# Antibody variants against a helix-and-strand surface of HisIE

The antibody Fv covers a surface of the histidine biosynthesis bifunctional protein HisIE where a helix meets several strands and loops. Exposed hydrophobic side chains lie there among acidic and basic ones. All structures and effects on binding described here are inferred by computation, not observed.

Target sequence: MSNYELEEGKRLNLDFKKLRKVANCDTDVLPAVAQDAQTGEVLILGYVNALALDTARETGMATFWSTSRNELWIKGKTSGDFLKLEEVRVNCEQNSLLYLVTPAGKGACHTKESTGQARSGCYYRRLDADGSLSFVRPEPTE

Starting Fv: VH: QVQLVQSGAEVKKPGASVKVSCKAFGYTDLYTLIHWVRQAPGQGLEWVGWIFILLGSTRYAQKFQGRVTMTRDTSISTAYMELSRLRSDDTAVYYCARQVLDSGPTLSSWGQGTMVTVSS VL: DIQMTQSPSSVSASVGDRVTIACQASQYIDFLLNWYQQRPGKAPQLLIYKASSLESGVPSRFSGSGSGTDFTLTINSLQPEDFATYYCQQYFSTRFTFGGGTKLEIK

Predicted complex (target, then binder):
């Protein structure tokens, strides 16, 4: 399946092997969700180790750990759509994080709507009752 | 390839301040920490702190907290470290070094160093 | 602060020898350790990152190993240009700390 088909298509193709890949990386990580502090929208889910969390808190920019590349990762760097970190919350068992963020630019996802506008977050498609995908916000008819 | 070029050697008296500059040539990525590391004559490397170029946030080693200020001017790709209330044991070569945030956390590019001599 | 202890502080060896330098962290730092080489009068240069990965252009006679708290830098078949001081440096936090250095002298 092409990257375009994966990211823009209507066919479901979930990667249930994802967490096995994450568990095999060389560092201990926790999941971290980024949420828009003003709208409440959940933007992305990533992973953080101690360094990524420290970097995020100290720089003021939401920072994740790429478990596939074993390095720090900044969502939206290429597009200029970095996520300014407002607050870090911890769940009750202290095994996941919530980054409350303010997006600096047009959106937090590398994909774009047909108008060229970056999407605000990575959860732009819903799973329909028939098992196919549709866009949460209808694409403009151009 | 990024090159870091630092300002020239300084001679200061105790109690004075010094401001060292570090100018980046080549690719100017704002998602960058500029670290400052010093080395007293015959001694090892000592981390002073860093500045995040994009947002201007800083982190300093505890022993320098209150005496060091790091700033930057993105329009001329230059970072600065100012150390105040100088003492003779601040005599050292001060290096700037670059860390690109979305890669391995390494100090892969170093300036040539700036000798700061504090003598009465 | 995470303290980094290097040993030995200096070593004298002959061309062709195998030299091993140790670095110990005061706490668990995973694999988040770099090694630098500093030749006299020069700025440090990155040799190894992520404890064991060679930086581009670094000769294969250099190798790094370890994780957690104990790390080593090994130089196989020592060459005259390897005369330098070697530093380990942790990046488990954004507050970097360096080991005290190991000065390698070639006979």
């Amino acid at each position: 399946m092409s990257n375009y088909e994966l990211e823009e298509g209507k066919r479901l193709n979930l990667d249930f092997k994802k967490l096995r890949k994450v568990a095999n990386c060389d560092t201990d990580v926790l999941p971290a969700v980024a949420q828009d502090a003003q709208t409440g929208e959940v933007l992305i889910l990533g992973y953080v180790n101690a360094l990524a969390l420290d970097t995020a808190r100290e720089t003021g920019m939401a920072t994740f750990w790429s478990t596939s590349r074993n390095e720090l990762w900044i969502k939206g760097k290429t597009s200029g759509d970095f996520l300014k970190l407002e607050e870090v919350r911890v769940n009750c068992e202290q095994n996941s994080l919530l980054y409350l963020v303010t997006p600096a630019g047009k959106g937090a996802c590398h994909t774009k709507e047909s108008t060229g506008q970056a999407r605000s977050g990575c959860y732009y498609r819903r799973l329909d009752a028939d098992g196919s995908l549709s866009f949460v916000r209808p694409e403009p008819t151009e | 390839q990024v090159q870091l070029v630092q300002s020239g050697a300084e001679v200061k008296k105790p109690g004075a301040s010094v401001k060292v500059s570090c100018k980046a040539f080549g690719y100017t990525d704002l998602y960058t920490l500029i670290h400052w590391v010093r080395q007293a004559p015959g001694q090892g490397l000592e981390w002073v702190g860093w500045i995040f170029i994009l947002l201007g946030s800083t982190r300093y080693a505890q022993k320098f907290q209150g005496r060091v200020t790091m700033t930057r001017d993105t329009s001329i790709s230059t970072a600065y470290m100012e150390l105040s209330r100088l003492r003779s044991d601040d005599t050292a070569v001060y290096y700037c070094a670059r860390q690109v945030l979305d890669s391995g956390p390494t100090l892969s590019s170093w300036g040539q160093g700036t000798m700061v001599t504090v003598s009465s | 602060d995470i303290q980094m202890t290097q040993s030995p502080s200096s070593v004298s060896a002959s061309v062709g020898d195998r030299v091993t330098i140790a670095c110990q962290a005061s706490q668990y730092i995973d694999f988040l350790l770099n090694w630098y080489q500093q030749r006299p009068g020069k700025a440090p240069q990155l040799l190894i990152y992520k404890a064991s990965s060679l930086e581009s252009g670094v000769p294969s006679r250099f190798s790094g190993s370890g994780s957690g708290t104990d790390f080593t830098l090994t130089i196989n078949s020592l060459q005259p240009e390897d005369f330098a001081t070697y530093y380990c440096q942790q990046y488990f936090s954004t507050r970097f700390t360096f080991g005290g250095g190991t000065k390698l002298e070639i006979k």

Numbering is sequential along each chain rather than by an antibody scheme. Each variant is compared with the parent, the best design so far.

## Variant 1

Heavy-chain D102I/light-chain T94E replaces an aspartate that contacts target Ile74 and forms a salt bridge with Lys77, and a threonine hydrogen-bonded to target Asp54. The pair is predicted to destabilize the complex greatly and is dropped. No reliable binding pose emerges. Losing the salt bridge or placing glutamate beside an acidic residue could be responsible.

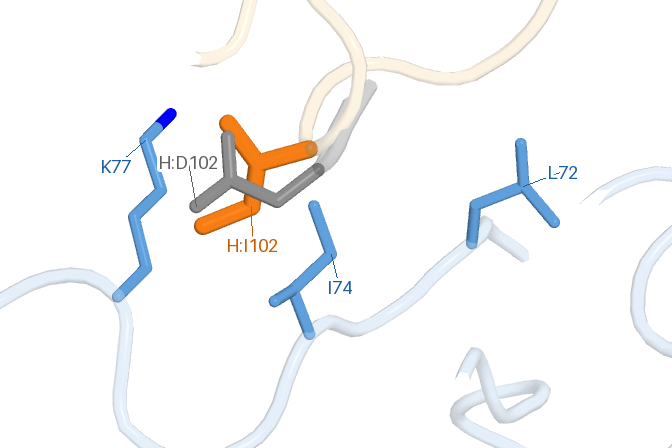
Heavy-chain D102I, laid onto the parent's pose near target Leu72, Ile74 and Lys77, with the old side chain gray, the new one orange and target residues blue. Dashes in these pictures mark polar contacts in a single prediction; only those that persist from model to model count as bonds in the text.

## Variant 2

Heavy-chain L55F/G104P changes a leucine lying against target Gly60 and Phe82, and a glycine that grazes target Glu71. This variant is predicted to stabilize the complex and becomes the parent. The phenylalanine additionally reaches target Met61 and Lys84, while the proline rests against Glu71. Broader packing and a stiffer CDR-H3 loop may both contribute.

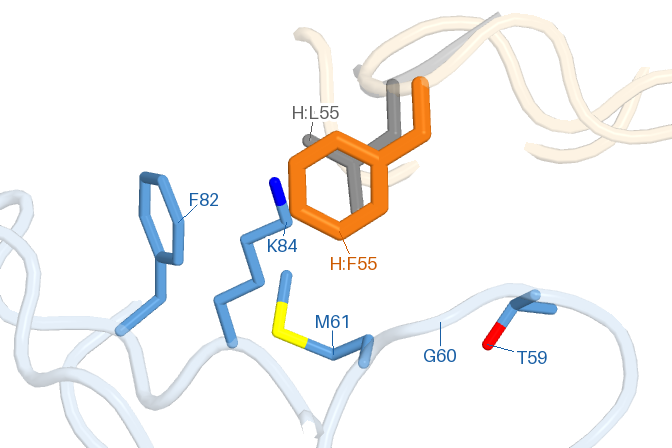
Heavy-chain L55F with target Gly60, Met61, Phe82 and Lys84.

## Variant 3

Heavy-chain W50H/L101W alters a tryptophan covering target Glu58 and Thr59, and a leucine contacting target Met61 and Ile74. Strong destabilization is predicted, so the parent stays. The Fv cannot be placed with confidence. Histidine may cover too little of the helix, or the new tryptophan may crowd the interface.

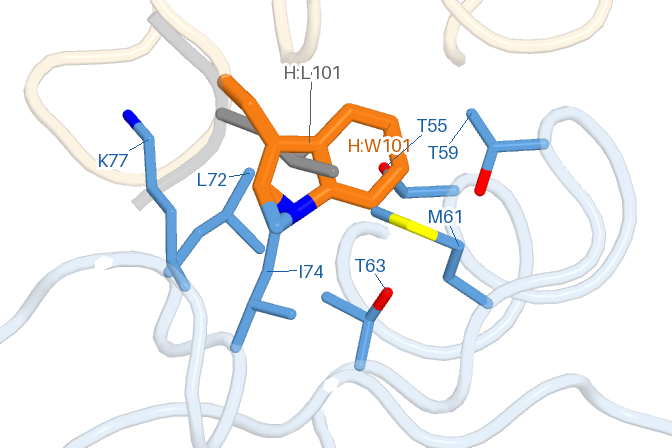
Heavy-chain L101W with target Thr59, Met61 and Ile74.

## Variant 4

Heavy-chain F55Y/light-chain K50N changes the ring spanning target Gly60, Met61, Phe82 and Lys84, and a lysine bonded to target Glu71 and the Arg69 backbone. Predicted stability is about the same, and the parent is kept. Tyrosine retains the packing except at target Phe82, while asparagine instead bonds to the target Asn70 backbone. The lysine's salt bridge therefore seems dispensable.

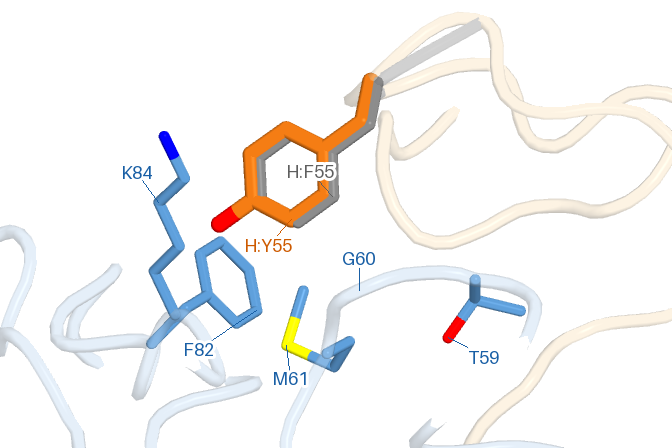
Heavy-chain F55Y with target Gly60, Met61, Phe82 and Lys84.

## Variant 5

Heavy-chain S103T adds a methyl group to a residue that only brushes target Glu71 and Leu72. It is predicted to destabilize the complex and is discarded. Threonine makes the same marginal contacts, while heavy-chain Leu101 loses target Met61. Branching may disturb the loop, though the contacts give no clear explanation.

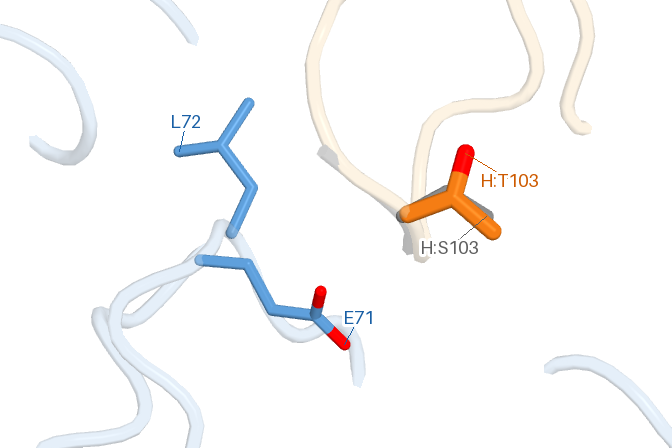
Heavy-chain S103T with target Glu71 and Leu72.

## Variant 6

Heavy-chain F52S/light-chain Y91F replaces a phenylalanine seated on target Thr59 and Met61, and a tyrosine just reaching target Leu51. The combination is predicted to destabilize the complex severely and is not retained. No dependable pose is found. Loss of the heavy-chain ring is a plausible cause, but this variant does not isolate it.

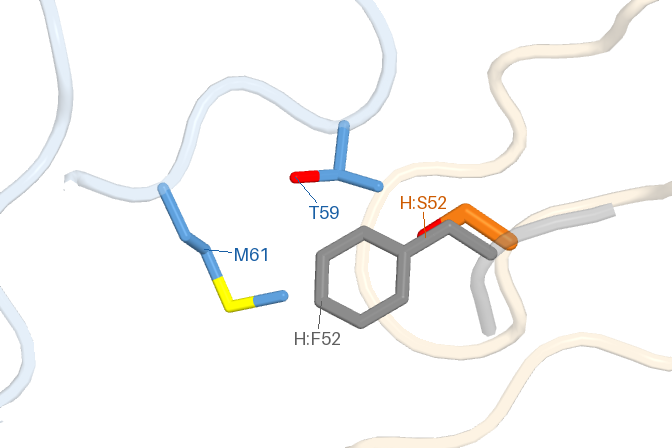
Heavy-chain F52S with target Thr59 and Met61.

## Variant 7

Light-chain L32F enlarges a residue that contacts target Trp65. The mutation is predicted to stabilize the complex and is carried forward. Phenylalanine touches both target Leu51 and Trp65, probably covering this hydrophobic patch more fully than leucine can.

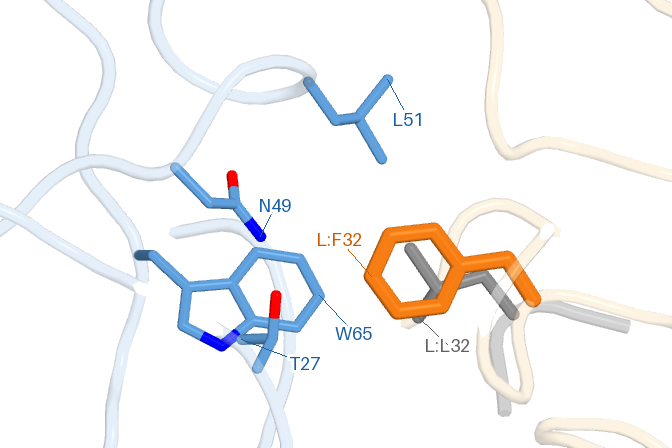
Light-chain L32F with target Leu51 and Trp65.

## Variant 8

Light-chain T94V replaces a threonine that lies against target Asp54, Thr55 and Glu58 and hydrogen-bonds to Glu58. The prediction is a less stable complex, so threonine stays. Valine bonds to target Asp54 through its backbone but loses the bond to Glu58. Since the side chains are similar in shape, the hydroxyl likely matters beside this acidic helix.

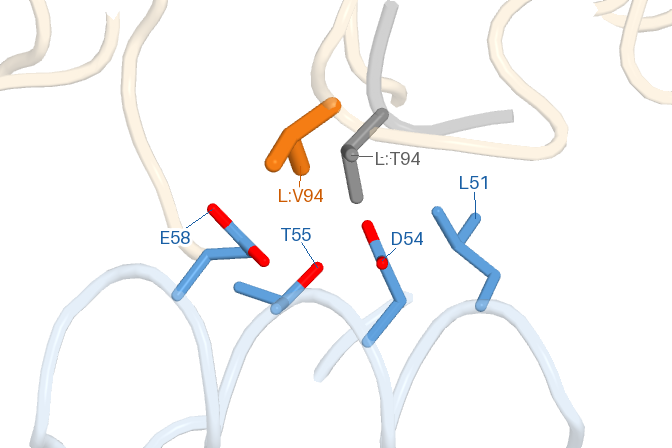
Light-chain T94V with target Asp54, Thr55 and Glu58.

## Variant 9

Heavy-chain P104H exchanges the proline resting on target Glu71. Predicted stability hardly moves, and the parent remains. Histidine contacts the same glutamate, suggesting that proline's rigidity is not essential here.

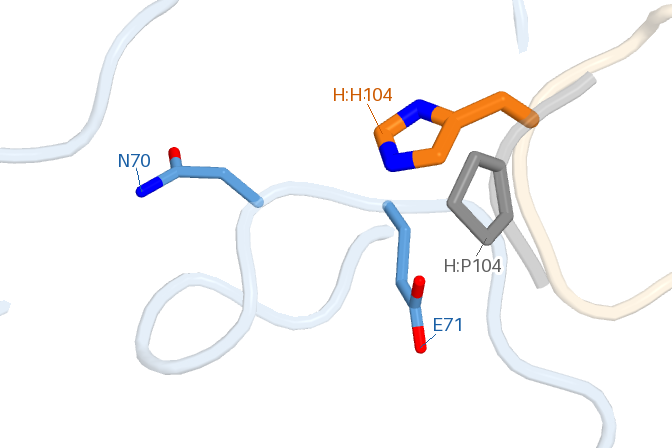
Heavy-chain P104H with target Asn70 and Glu71.

## Variant 10

Heavy-chain L54Y/light-chain D30Y replaces a leucine on target Phe82 and an aspartate that skims target Asp26 and Thr27. The predicted effect is neutral, and neither mutation is kept. The heavy-chain tyrosine still contacts target Phe82, while the light-chain tyrosine covers target Asp26 and Thr27 and hydrogen-bonds to Asp28. Heavy-chain Phe55 loses target Phe82, however, so gains and losses may cancel.

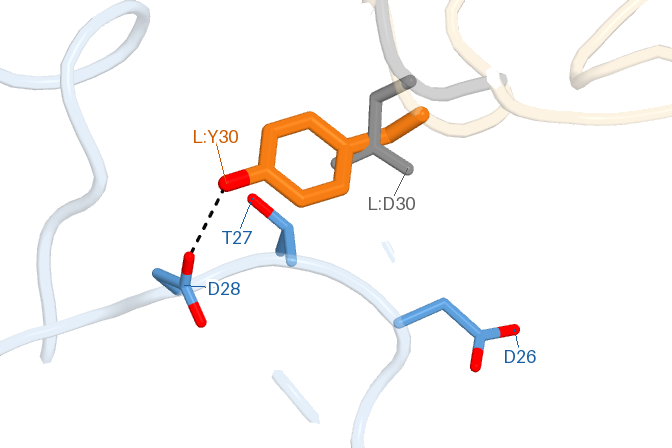
Light-chain D30Y with target Asp26, Thr27 and Asp28.

## Variant 11

Light-chain D30E/K50Y lengthens the aspartate near target Asp26 and Thr27, and replaces the lysine engaging target Arg69, Asn70 and Glu71. Together they are predicted to stabilize the complex, giving a new parent. Glutamate hydrogen-bonds to target Thr27, and tyrosine lies against target Asn70 without the lysine's polar bonds. Longer reach or aromatic packing could explain the gain, but their contributions cannot be separated.

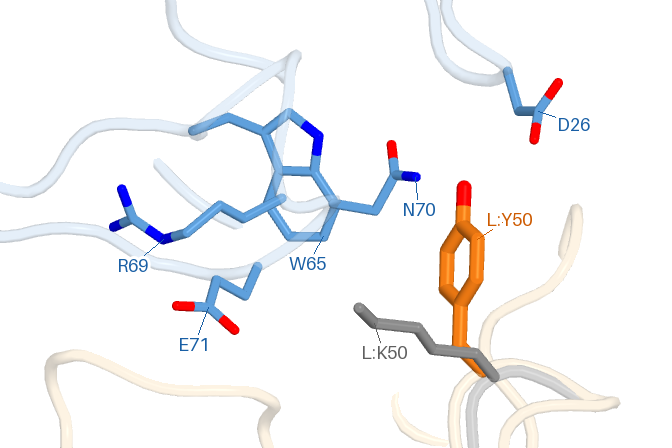
Light-chain K50Y with target Arg69, Asn70 and Glu71.

## Variant 12

Heavy-chain S103G removes the side chain from a residue whose backbone now hydrogen-bonds to that of target Leu72. The complex is predicted to be about as stable, and serine is retained. Glycine preserves the bond, which needs no side chain, and this probably explains the tolerance.

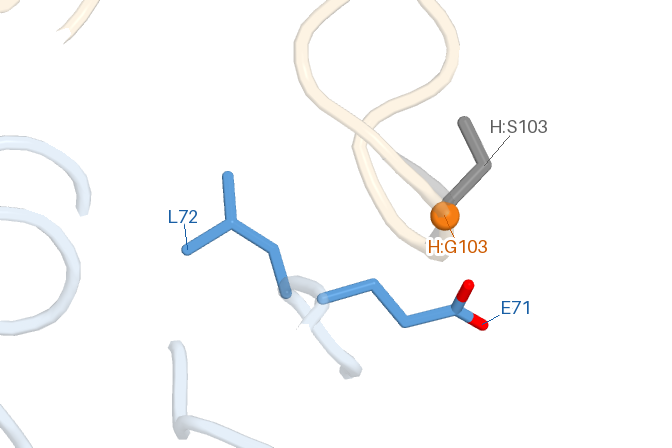
Heavy-chain S103G with target Glu71 and Leu72.

## Variant 13

Light-chain F32V shrinks the residue bridging target Leu51 and Trp65. This is predicted to destabilize the complex, and the parent stands. Valine makes no persistent target contact. The order of phenylalanine over leucine, and valine's failure to make contact, suggest that reach matters at this patch.

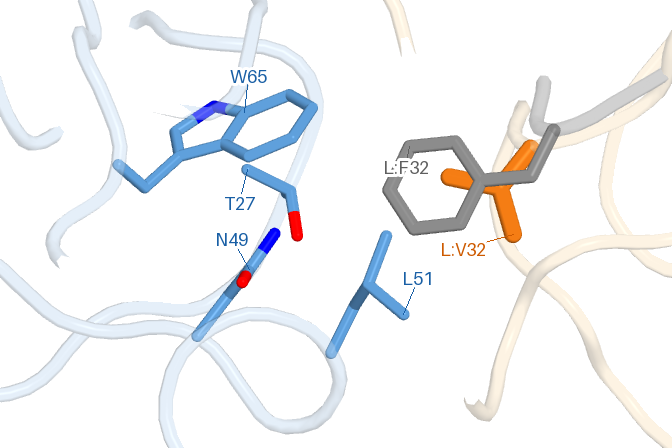
Light-chain F32V with target Leu51 and Trp65.

## Variant 14

Heavy-chain F52V removes the ring over target Thr59 and Met61. A large destabilization is predicted, and the variant is set aside. Valine reaches only target Thr59, and a new contact from heavy-chain Leu54 to target Met61 apparently cannot compensate. This single mutation supports ring loss as an explanation for variant 6.

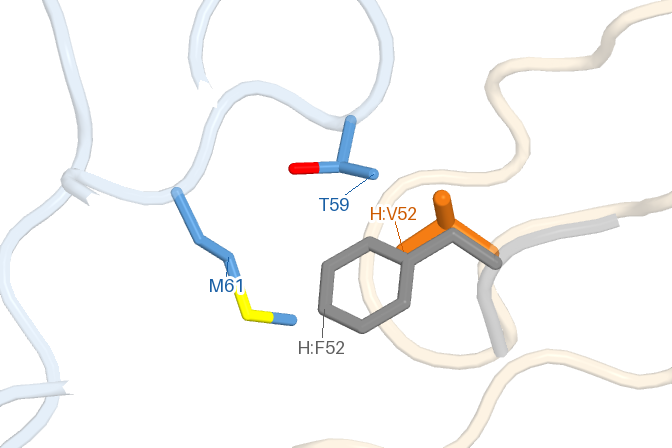
Heavy-chain F52V with target Thr59 and Met61.

## Variant 15

Heavy-chain D102T/light-chain Y91L changes an aspartate that contacts target Lys77 and bonds to the Ile74 backbone, and a tyrosine now against target Leu51. The pair is predicted to destabilize the complex and is dropped. Threonine bonds to target Lys77 instead, leucine scarcely reaches target Leu51, and heavy-chain Ser103 loses its bond to target Leu72. Weaker backbone anchoring or reduced packing may be the cause.

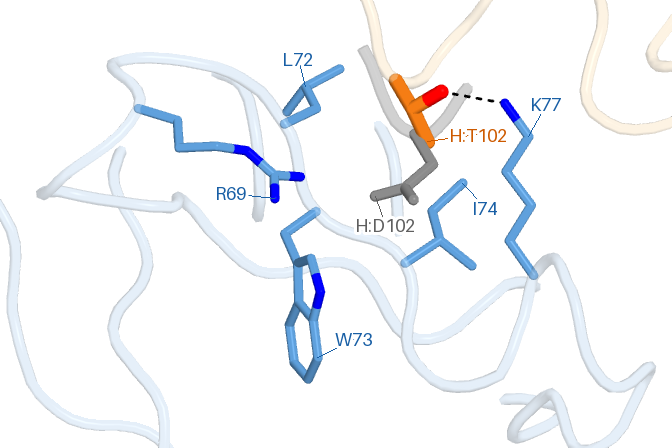
Heavy-chain D102T with target Leu72, Ile74 and Lys77.

## Variant 16

Light-chain F31Y adds a hydroxyl to the ring beside target Asp26. No appreciable change in stability is predicted, so the parent is kept. Tyrosine makes the same contact, and its hydroxyl appears to find no partner on the target.

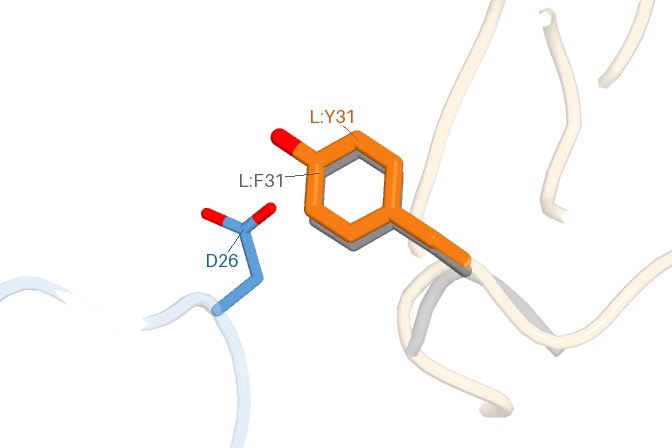
Light-chain F31Y with target Asp26.

## The final design and what the target favors

The best design is variant 11, carrying heavy-chain L55F/G104P and light-chain D30E/L32F/K50Y. Relative to the start, these mutations are predicted to stabilize the complex greatly, and the interface is modelled with confidence.

Final Fv: VH: QVQLVQSGAEVKKPGASVKVSCKAFGYTDLYTLIHWVRQAPGQGLEWVGWIFILFGSTRYAQKFQGRVTMTRDTSISTAYMELSRLRSDDTAVYYCARQVLDSPPTLSSWGQGTMVTVSS VL: DIQMTQSPSSVSASVGDRVTIACQASQYIEFFLNWYQQRPGKAPQLLIYYASSLESGVPSRFSGSGSGTDFTLTINSLQPEDFATYYCQQYFSTRFTFGGGTKLEIK

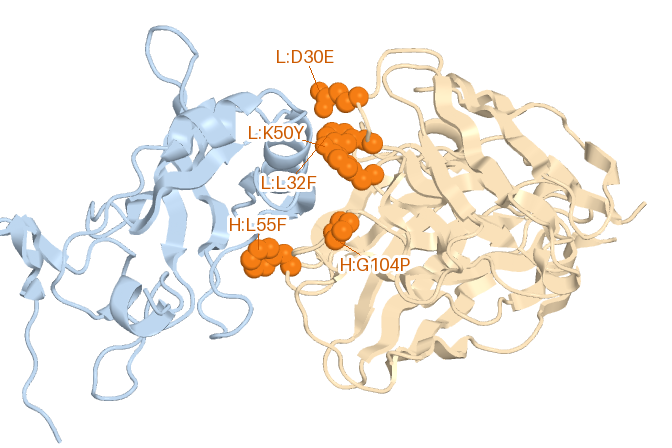
The final complex, with the target pale blue, the binder pale orange and side chains that differ from the start as orange spheres.

The predictions favor aromatic coverage of two largely hydrophobic patches. Heavy-chain Phe52 and Phe55, alongside heavy-chain Tyr31 and Leu101, surround target Met61, while light-chain Phe32 spans target Leu51 and Trp65. Single mutations support heavy-chain Phe52 and light-chain Phe32 most directly.

Around these patches, the predictions favor a hydroxyl at light-chain Thr94, facing the acidic helix, and serine or glycine at heavy-chain position 103, against the target Leu72 backbone. Light-chain Glu30 and Tyr50 are favored as a pair. Heavy-chain position 104 accepts proline or histidine, and light-chain position 31 phenylalanine or tyrosine.

The changes to avoid, by these predictions, are small side chains at heavy-chain 52 or light-chain 32, threonine at heavy-chain 103 and valine at light-chain 94. Keeping heavy-chain Trp50, Leu101 and Asp102 and light-chain Tyr91 also looks prudent, although that evidence comes only from paired mutations.